The target was a phosphonate ABC transporter ATP-binding protein from Methanosarcinales: MLTVDHLRKRLPGGKLLLRDINFSVGEGEFVAILGLSGTGKTILLRCINRLTTPDGGEIVLTDNGNPLNITQSDAGEIRELRRRIGMIFQSFNLVKRRSVIENVLIGKLGRIGMVRSLMCRFADDDIEMAHRALNRVGISDLADRRAGTLSGGEQQRVAIARSIVQDPCLLLADEPVANLDPTTAEVVMEHLRSISVGNGISTLAVLHQPELARRYATRVLGVRDGVIVYDGDARLSDDDFEVIYGCNDV

The starting design was an 87-residue minibinder: DDEELIEELVEFVKASDGDPDDRRELVAVIIEEFQLQYGDDKDTLELLKRAKDVFENVDELVEAVVKVFKKLGLEYLIEPLIKELRQ

Here is the predicted structure of the unmutated complex.
């Protein structure tokens, strides 16, 4: 369970981009974040993963009943907390000449310890976890393929498998399908939903296309003018669109 | 221990089979994962300084740093890191 309370973030130059963000994410929810470009959706995700430090408010991640305060954690606590959070980006970094499974295993570097991280020293347990992650994204049969031979949609699924290989409780996705053709985007979104709803990993995803939120999200957050202006189901009436985007004067 | 982790990551990069594109991609992925899991600028700089010797041309490492740090929203760190790497 994630709670965000009175979150504030100011851009360099003084603009208050996130003014007072308040919401929670339940276990296994697939929550889509919608809103116009430049409203701070990406910055919100980066505050949750502490890639960016918020200027105020509180973020708490509850993992199996144990609350972890993201905004007040010291360096040791934040490292453990980050291992509970997977992060997916629009663009993905893969080592094209390395196998799919090697690319997934890079996601375990933070847990493996020094002795296990050197080449070809991954333990059988780590290899098994990598295969399970690949199975969750539907490409376990590609494990031994070189990543460069894969399509863009398959490569994105490798990146997703890397982000979930440590079995996080929260998944943050920043425009995960923006660079994919519509058919491929639907495949990736279906796997993301299955990870959330089927495996219980809470997901918070920034999406550009409201139709993807309608089809795949269990819930929608609309961001406008630095606050949450909509928090509801993913059906999104015309009135809901007007609240979120504020544009009815074309 | 962060020092031991950095040493292991550098050895992992050095053990790559000598393909410059493979090494460049591997370093970029490692920097990204290190930042996502640790986020300590000093440790990342130390990793980059040690990885620098793997490259024949420091500009290749700089290109990877720019790409990754822009992606992560850490643009304010790019110029200081590049300055340290070119020393």
């Amino acid at each position: 369970m994630l709670t965000v309370d009175h979150l504030r973030k100011r851009l360099p130059g003084g603009k208050l981009l996130l003014r007072d963000i308040n919401f929670s994410v339940g276990e296994g929810e697939f929550v889509a974040i919608l809103g116009l470009s430049g409203t701070g959706k990406t910055i919100l995700l980066r505050c949750i993963n502490r890639l960016t430090t918020p200027d105020g408010g509180e973020i708490v991640l509850t993992d199996n009943g144990n609350p972890l305060n993201i905004t007040q954690s010291d360096a040791g606590e934040i490292r453990e907390l980050r291992r509970r959070i997977g992060m997916i980006f629009q663009s993905f970094n893969l080592v094209k000449r390395r196998s799919v499974i090697e690319n997934v295993l890079i996601g375990k570097l933070g847990r493996i310890g020094m002795v296990r991280s050197l080449m070809c020293r991954f333990a059988d347990d780590d290899i098994e976890m990598a295969h399970r992650a690949l199975n969750r994204v539907g490409i376990s049969d590609l494990a031994d393929r070189r990543a460069g031979t894969l399509s863009g949609g398959e490569q994105q699924r490798v990146a997703i498998a890397r982000s979930i290989v440590q079995d996080p409780c929260l998944l943050l996705a920043d425009e995960p399908v923006a660079n994919l053709d519509p058919t491929t985007a639907e495949v990736v979104m279906e796997h993301l939903r299955s990870i959330s709803v089927g495996n219980g990993i809470s997901t918070l995803a920034v999406l550009h296309q409201p139709e993807l939120a309608r089809r795949y999200a269990t819930r929608v957050l609309g961001v406008r003018d630095g606050v949450i202006v909509y928090d509801g189901d993913a059906r999104l009436s015309d009135d809901d669109f007007e609240v979120i985007y504020g544009c009815n004067d074309v | 221990d962060d020092e031991e982790l950095i040493e292991e990551l550098v050895e992992f990069v050095k053990a790559s089979d000598g393909d410059p594109d493979d090494r460049r991609e591997l370093v970029a992925v490692i920097i990204e994962e290190f930042q996502l899991q640790y986020g300590d600028d000093k440790d990342t700089l130390e990793l980059l300084k040690r990885a620098k010797d793997v490259f024949e041309n420091v500009d290749e490492l700089v290109e990877a740093v720019v790409k990754v740090f822009k992606k992560l929203g850490l643009e304010y760190l790019i110029e200081p890191l590049i300055k340290e790497l070119r020393q």

The site combined hydrophobic patches, around target F89, V95, L109 and M119, with arginines such as R79, R82, R97 and R98. The binder laid helix 2 across it, supported by helices 1 and 4. Every structure and binding verdict here was computed rather than measured. Each candidate was made from the best design so far, the parent, and compared with it.

The first candidate carried E3Y, D22Q and E25D. E3 had no steady contact, D22 formed a salt bridge with target R98, and E25 hydrogen-bonded to the backbone of target K96. With these mutations, the complex was predicted to be far less stable. No reliable pose emerged, though losing an acid beside two arginines may have hurt.

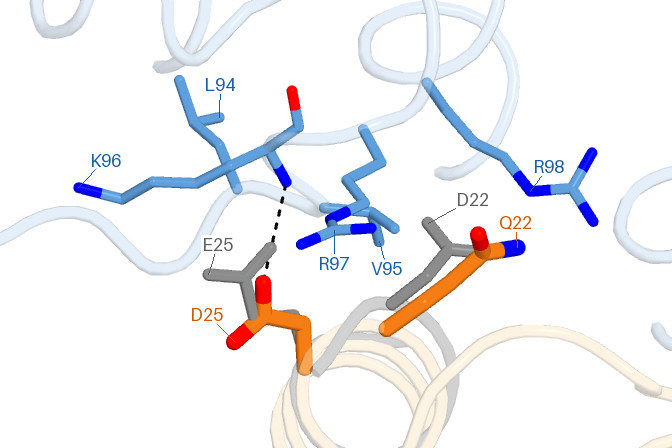
E25D and D22Q near target K96, R97 and R98, with old side chains gray, new ones orange and target residues blue. Here and below, any dashes link polar atoms that lie close in one sampled model; a bond that most other predictions lack is treated as absent in the text.

Next came L5F, I6V and K67L. L5 grazed target L109, I6 had no lasting partner, and K67 hydrogen-bonded to target N93. The computed verdict was strongly detrimental. Leucine could not make that bond, and D22's salt bridge and L9's packing on target L109 also disappeared, all plausible costs.

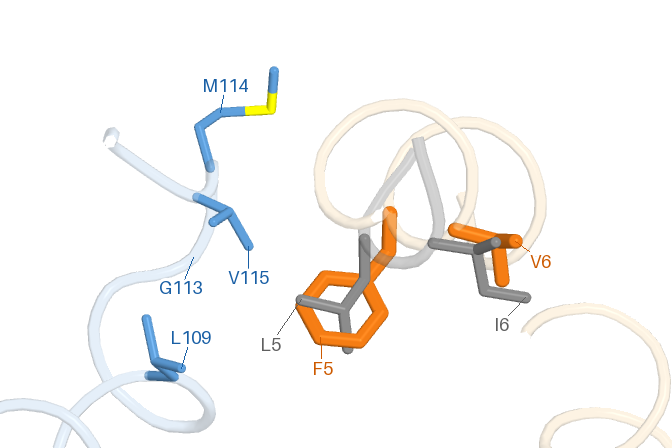
L5F and I6V near target L109 and V115.

E8L, K71A and L72W changed one residue resting on target V115 and two on target F89. When they went in, predicted affinity fell sharply. The binder could not be placed with confidence, leaving the cause open.

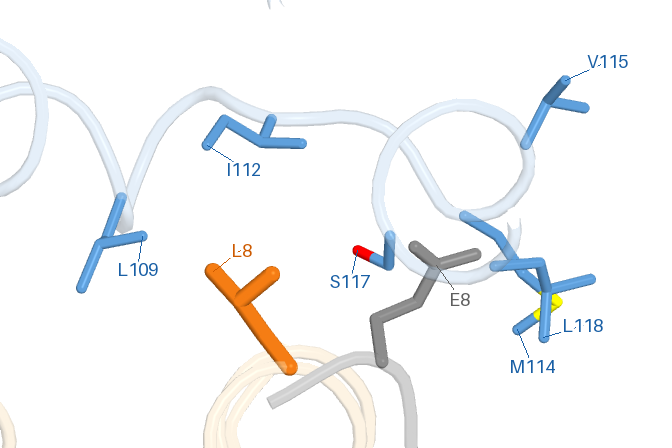
E8L near target L109, V115 and L118.

E8Q, Y38W and V68L followed. E8 touched target V115, V68 brushed target N93, and Y38 hydrogen-bonded to target R82, R83 and G110. The modelled complex became much less stable. Q8 gained hydrogen bonds, but W38 kept only its packing on target G110, and Q37 and K67 lost bonds too, perhaps outweighing that gain.

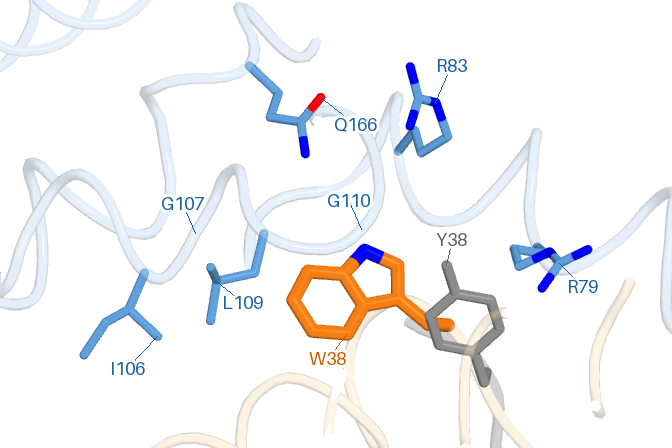
Y38W near target R79, R83 and G110.

Another candidate combined D1V, Q37W and K71Y. D1 was free, K71 lay against target F89, and Q37 hydrogen-bonded to target Q166 and the backbones of G107 and G110. It scored as highly detrimental in the prediction. Y71 retained the lysine's contacts, while W37 lost the glutamine's bonds and leaned on target R79 and R83, probably a poor trade.

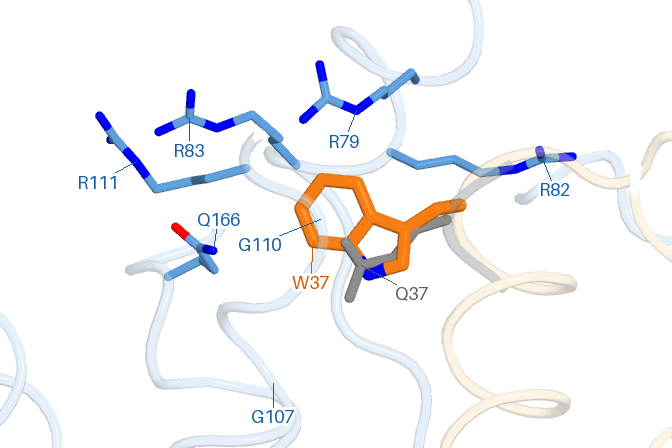
Q37W near target R79, G110 and Q166.

A15R, D22Y and Q37P replaced an uninvolved alanine, the acid paired with target R98 and the glutamine bonded to target Q166. Expected affinity dropped steeply, with no dependable pose. Proline lacks a backbone NH and may have disrupted helix 2.

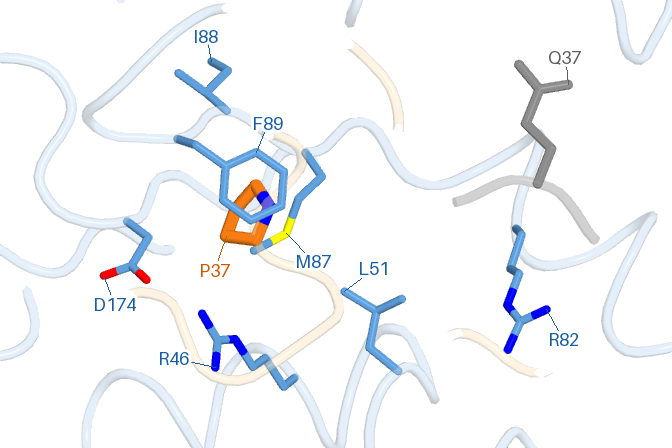
Q37P laid onto the parent's pose, with target L51, R82 and F89.

D2G, I6F and V29L came next. D2 paired with target R79, I6 had no steady contact, and V29 nestled among target N93, L94, V95 and I106. The complex was predicted to be far less stable. The salt bridge vanished, and L29 exchanged target L94 and V95 for R162, suggesting that the longer side chain fitted poorly.

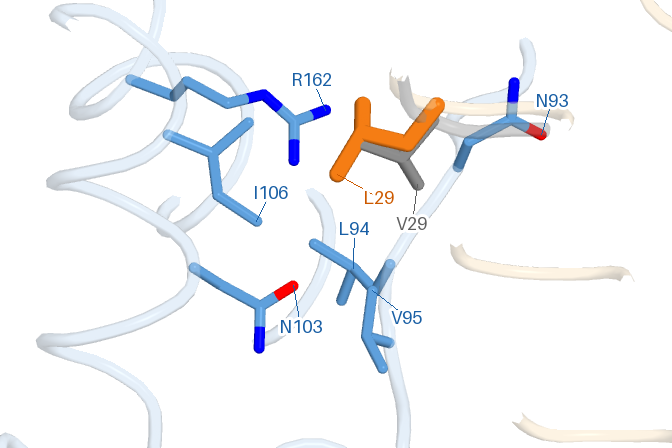
V29L among target V95, I106 and R162.

E25F, K67N and K71D altered residues bonded to target K96, N93 and S91, respectively. The calculation judged them very harmful and gave no trustworthy pose. Disturbing several polar contacts at once may have been too much.

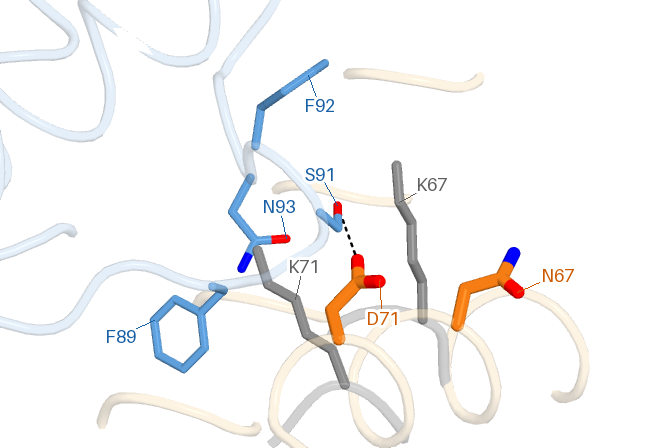
K71D and K67N near target F89, S91 and N93.

V29L then returned with L36I and G73A. V29 sat against target V95, L36 covered target L51, M87 and F89, and G73 skimmed target R46. Predicted affinity fell a long way. I36 kept the leucine's partners, but L29 shifted as before and Q37 lost its bond to target G110, again hinting at crowding at position 29.

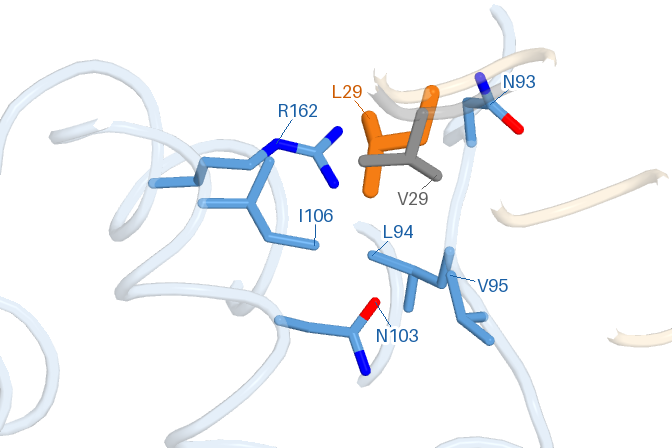
V29L beside target N93, I106 and R162.

In L5W, E11I and Q37L, the old L5 grazed target L109, E11 had no regular partner, and Q37 bonded to target G107, G110 and Q166. The modelled complex was less stable. W5 packed against target L109, but L9 stopped doing so, and L37 had no amide to reproduce the glutamine's bonds, a likely cost.

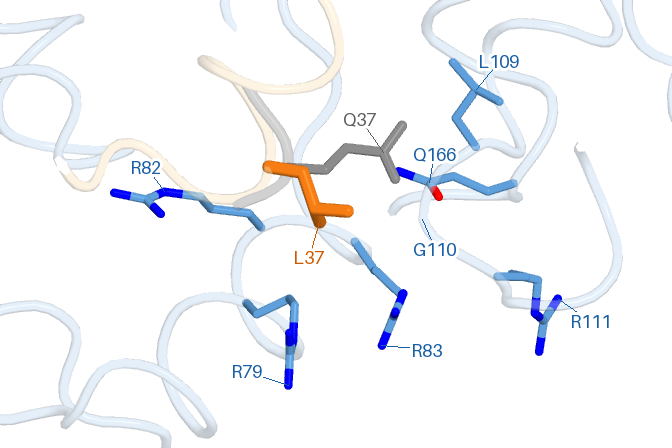
Q37L near target R79, R83 and Q166.

D22W, G39W and K67R changed the partners of target R98 and N93, along with a loop glycine close to target R82. The computed verdict was severely detrimental. Without a credible pose, blaming the bulky tryptophans is only a guess.

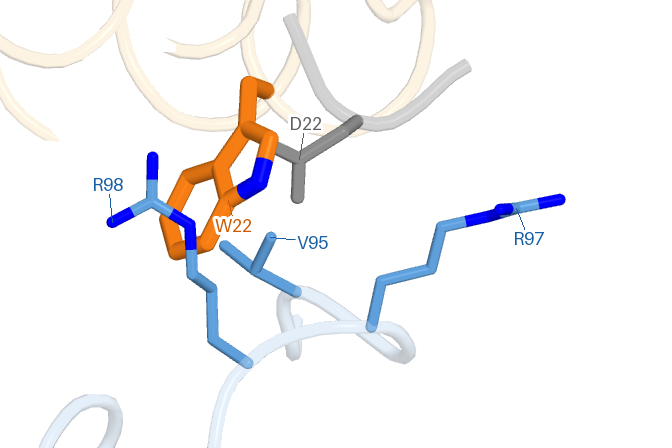
D22W laid onto the parent's pose, near target V95, R97 and R98.

The following candidate had E25D, E33Q and Y38V. E25 touched target V95 and K96, E33 lay on target I106 and R162, and Y38 on target R79 and G110. Predicted affinity rose, and this became the parent.

D25 kept the bond to the target K96 backbone, Q33 kept its packing, and V38 touched only target R79. Elsewhere, F12 reached target V115, D21 paired with target R97, and A28 bonded to target N93. Smaller side chains may have let the binder settle better, though no single mutation can claim the gain.

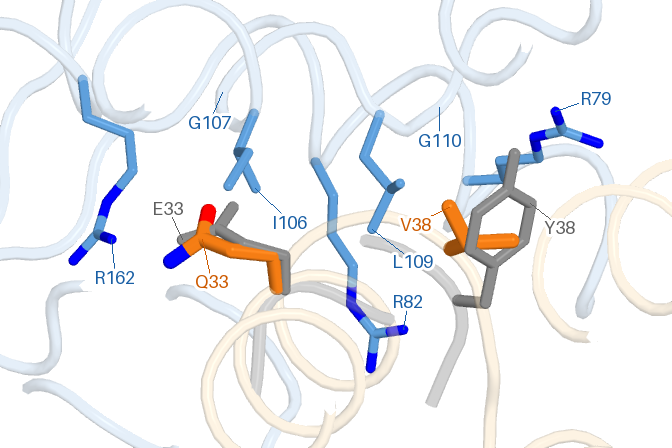
Y38V and E33Q near target R79, I106 and R162.

On that parent, D22Q, Q33F and Q37W replaced residues contacting target R98, R162 and Q166, respectively. The complex was expected to be far less stable, and its pose was uncertain. This fitted the earlier setbacks involving Q37, without isolating it.

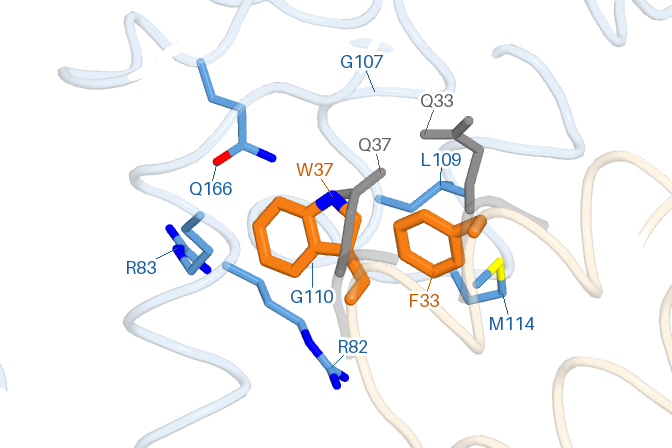
Q37W and Q33F near target G107, L109 and Q166.

Q35D, G39Y and L72M were tried together. Q35 brushed target L51 and R82, the G39 backbone bonded to that arginine, and L72 rested on target F89. The prediction was strongly unfavorable. No convincing pose was available to explain it, although tyrosine may have restricted a loop that needed glycine's flexibility.

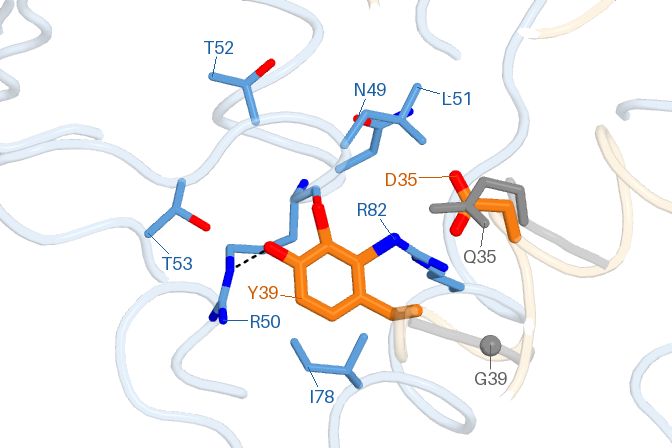
G39Y and Q35D near target L51 and R82.

Then came E32Q, Q35R and K71Q. E32 bonded to target N93, Q35 lightly touched target L51, and K71 contacted target R46, F89 and S91. With these in the binder, predicted affinity climbed, and all three were carried forward.

Q32 packed against target F89 and N93, and Q71 now hydrogen-bonded to the latter. R35 lay along target L51 and bonded to its backbone. These contacts apparently outweighed R35's closeness to the like-charged target R82 and some lost V29 packing.

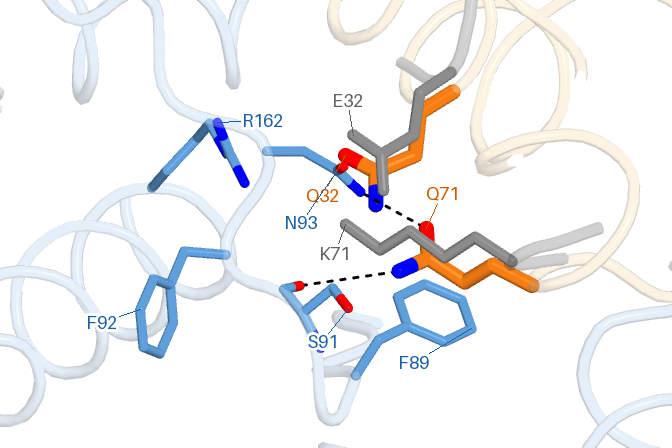
K71Q and E32Q near target F89, S91 and N93.

F12L, R35W and L36V followed. F12 covered target V115, L118 and M119, while R35 and L36 shared target L51. The modelled complex was much less stable. L12 no longer reached target M119, V36 lost target L51, W35 lost the backbone bond, and Q37 let go of target G107 and Q166. Shrinking two hydrophobic anchors probably contributed.

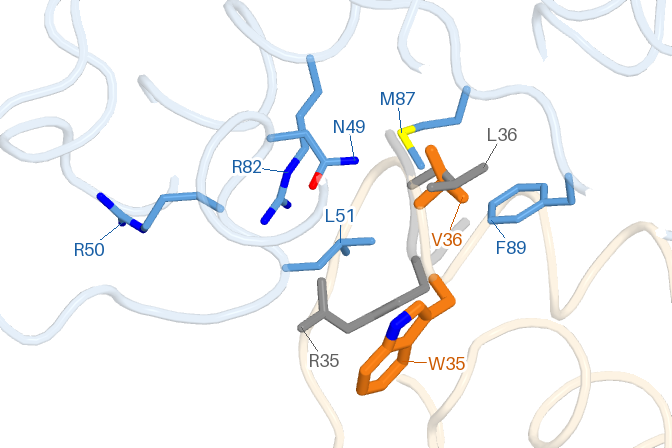
L36V and R35W near target L51, M87 and F89.

K14R, D22Y and V29A changed an unengaged lysine, the salt bridge to target R98, and the valine on target V95 and I106. The computed effect was inconsequential, so the parent stayed. Y22 packed against target V95 and R97 and hydrogen-bonded to R98, possibly offsetting the faint contacts left to A29.

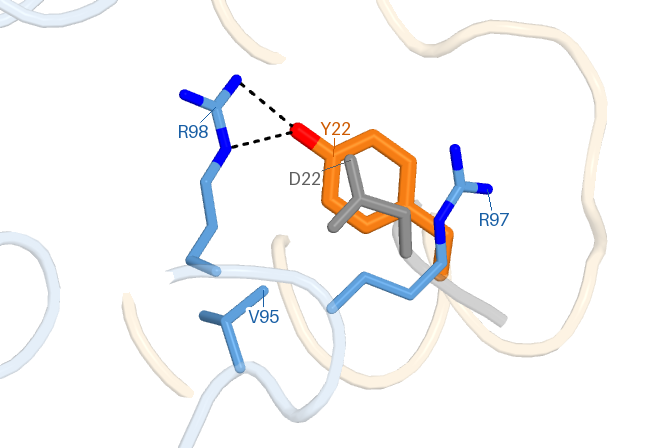
D22Y near target V95, R97 and R98.

D22Y was also combined with E8A and I30F. D22 paired with target R98, E8 contacted target G113, V115 and R116, and I30 skimmed target L109. Predicted affinity held about level, and the parent was kept. Y22 repeated its contacts and F30 packed on target L109, but A8 kept only target V115 and Q37 lost its bond to target Q166. Gains and losses may have cancelled.

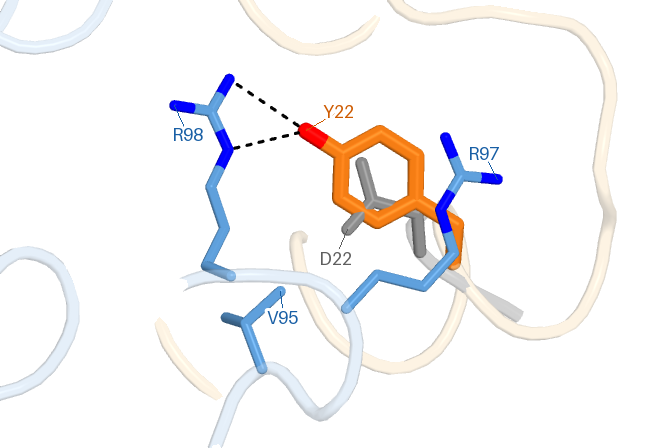
D22Y beside target V95, R97 and R98.

The best design carried E25D, E32Q, E33Q, Q35R, Y38V and K71Q, had a confidently modelled interface, and was predicted to bind far better than the start: DDEELIEELVEFVKASDGDPDDRRDLVAVIIQQFRLQVGDDKDTLELLKRAKDVFENVDELVEAVVKVFKQLGLEYLIEPLIKELRQ

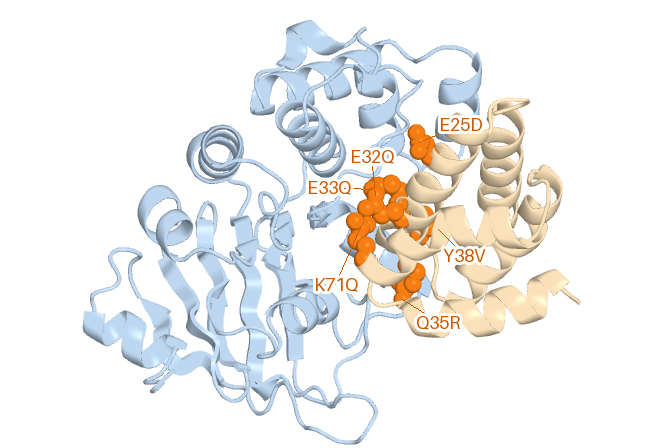
The final complex, with the target pale blue, the binder pale orange and the changed side chains as orange spheres.

For this target, the predictions favored hydrophobic anchors of well-matched size: F12 on target V115, L118 and M119, V29 on target V95 and I106, and L36 and L72 around target F89. They also favored glutamines at binder positions 32, 33, 37 and 71, with Q37 bonding to target G107 and Q166, and Q71 to target N93. Arginine suited position 35, where it reached the target L51 backbone, and the shorter D25 and V38 sufficed. Acids at binder positions 2, 8, 19 and 22 met the target's arginines, although tyrosine at 22 and alanine at 8 were tolerated in combination.

The predictions disfavored every candidate that replaced binder Q37, K67 or L72, lengthened V29, put an aromatic at G39, or altered F12 or L36. Because mutations always arrived in threes, each of these preferences remains an inference.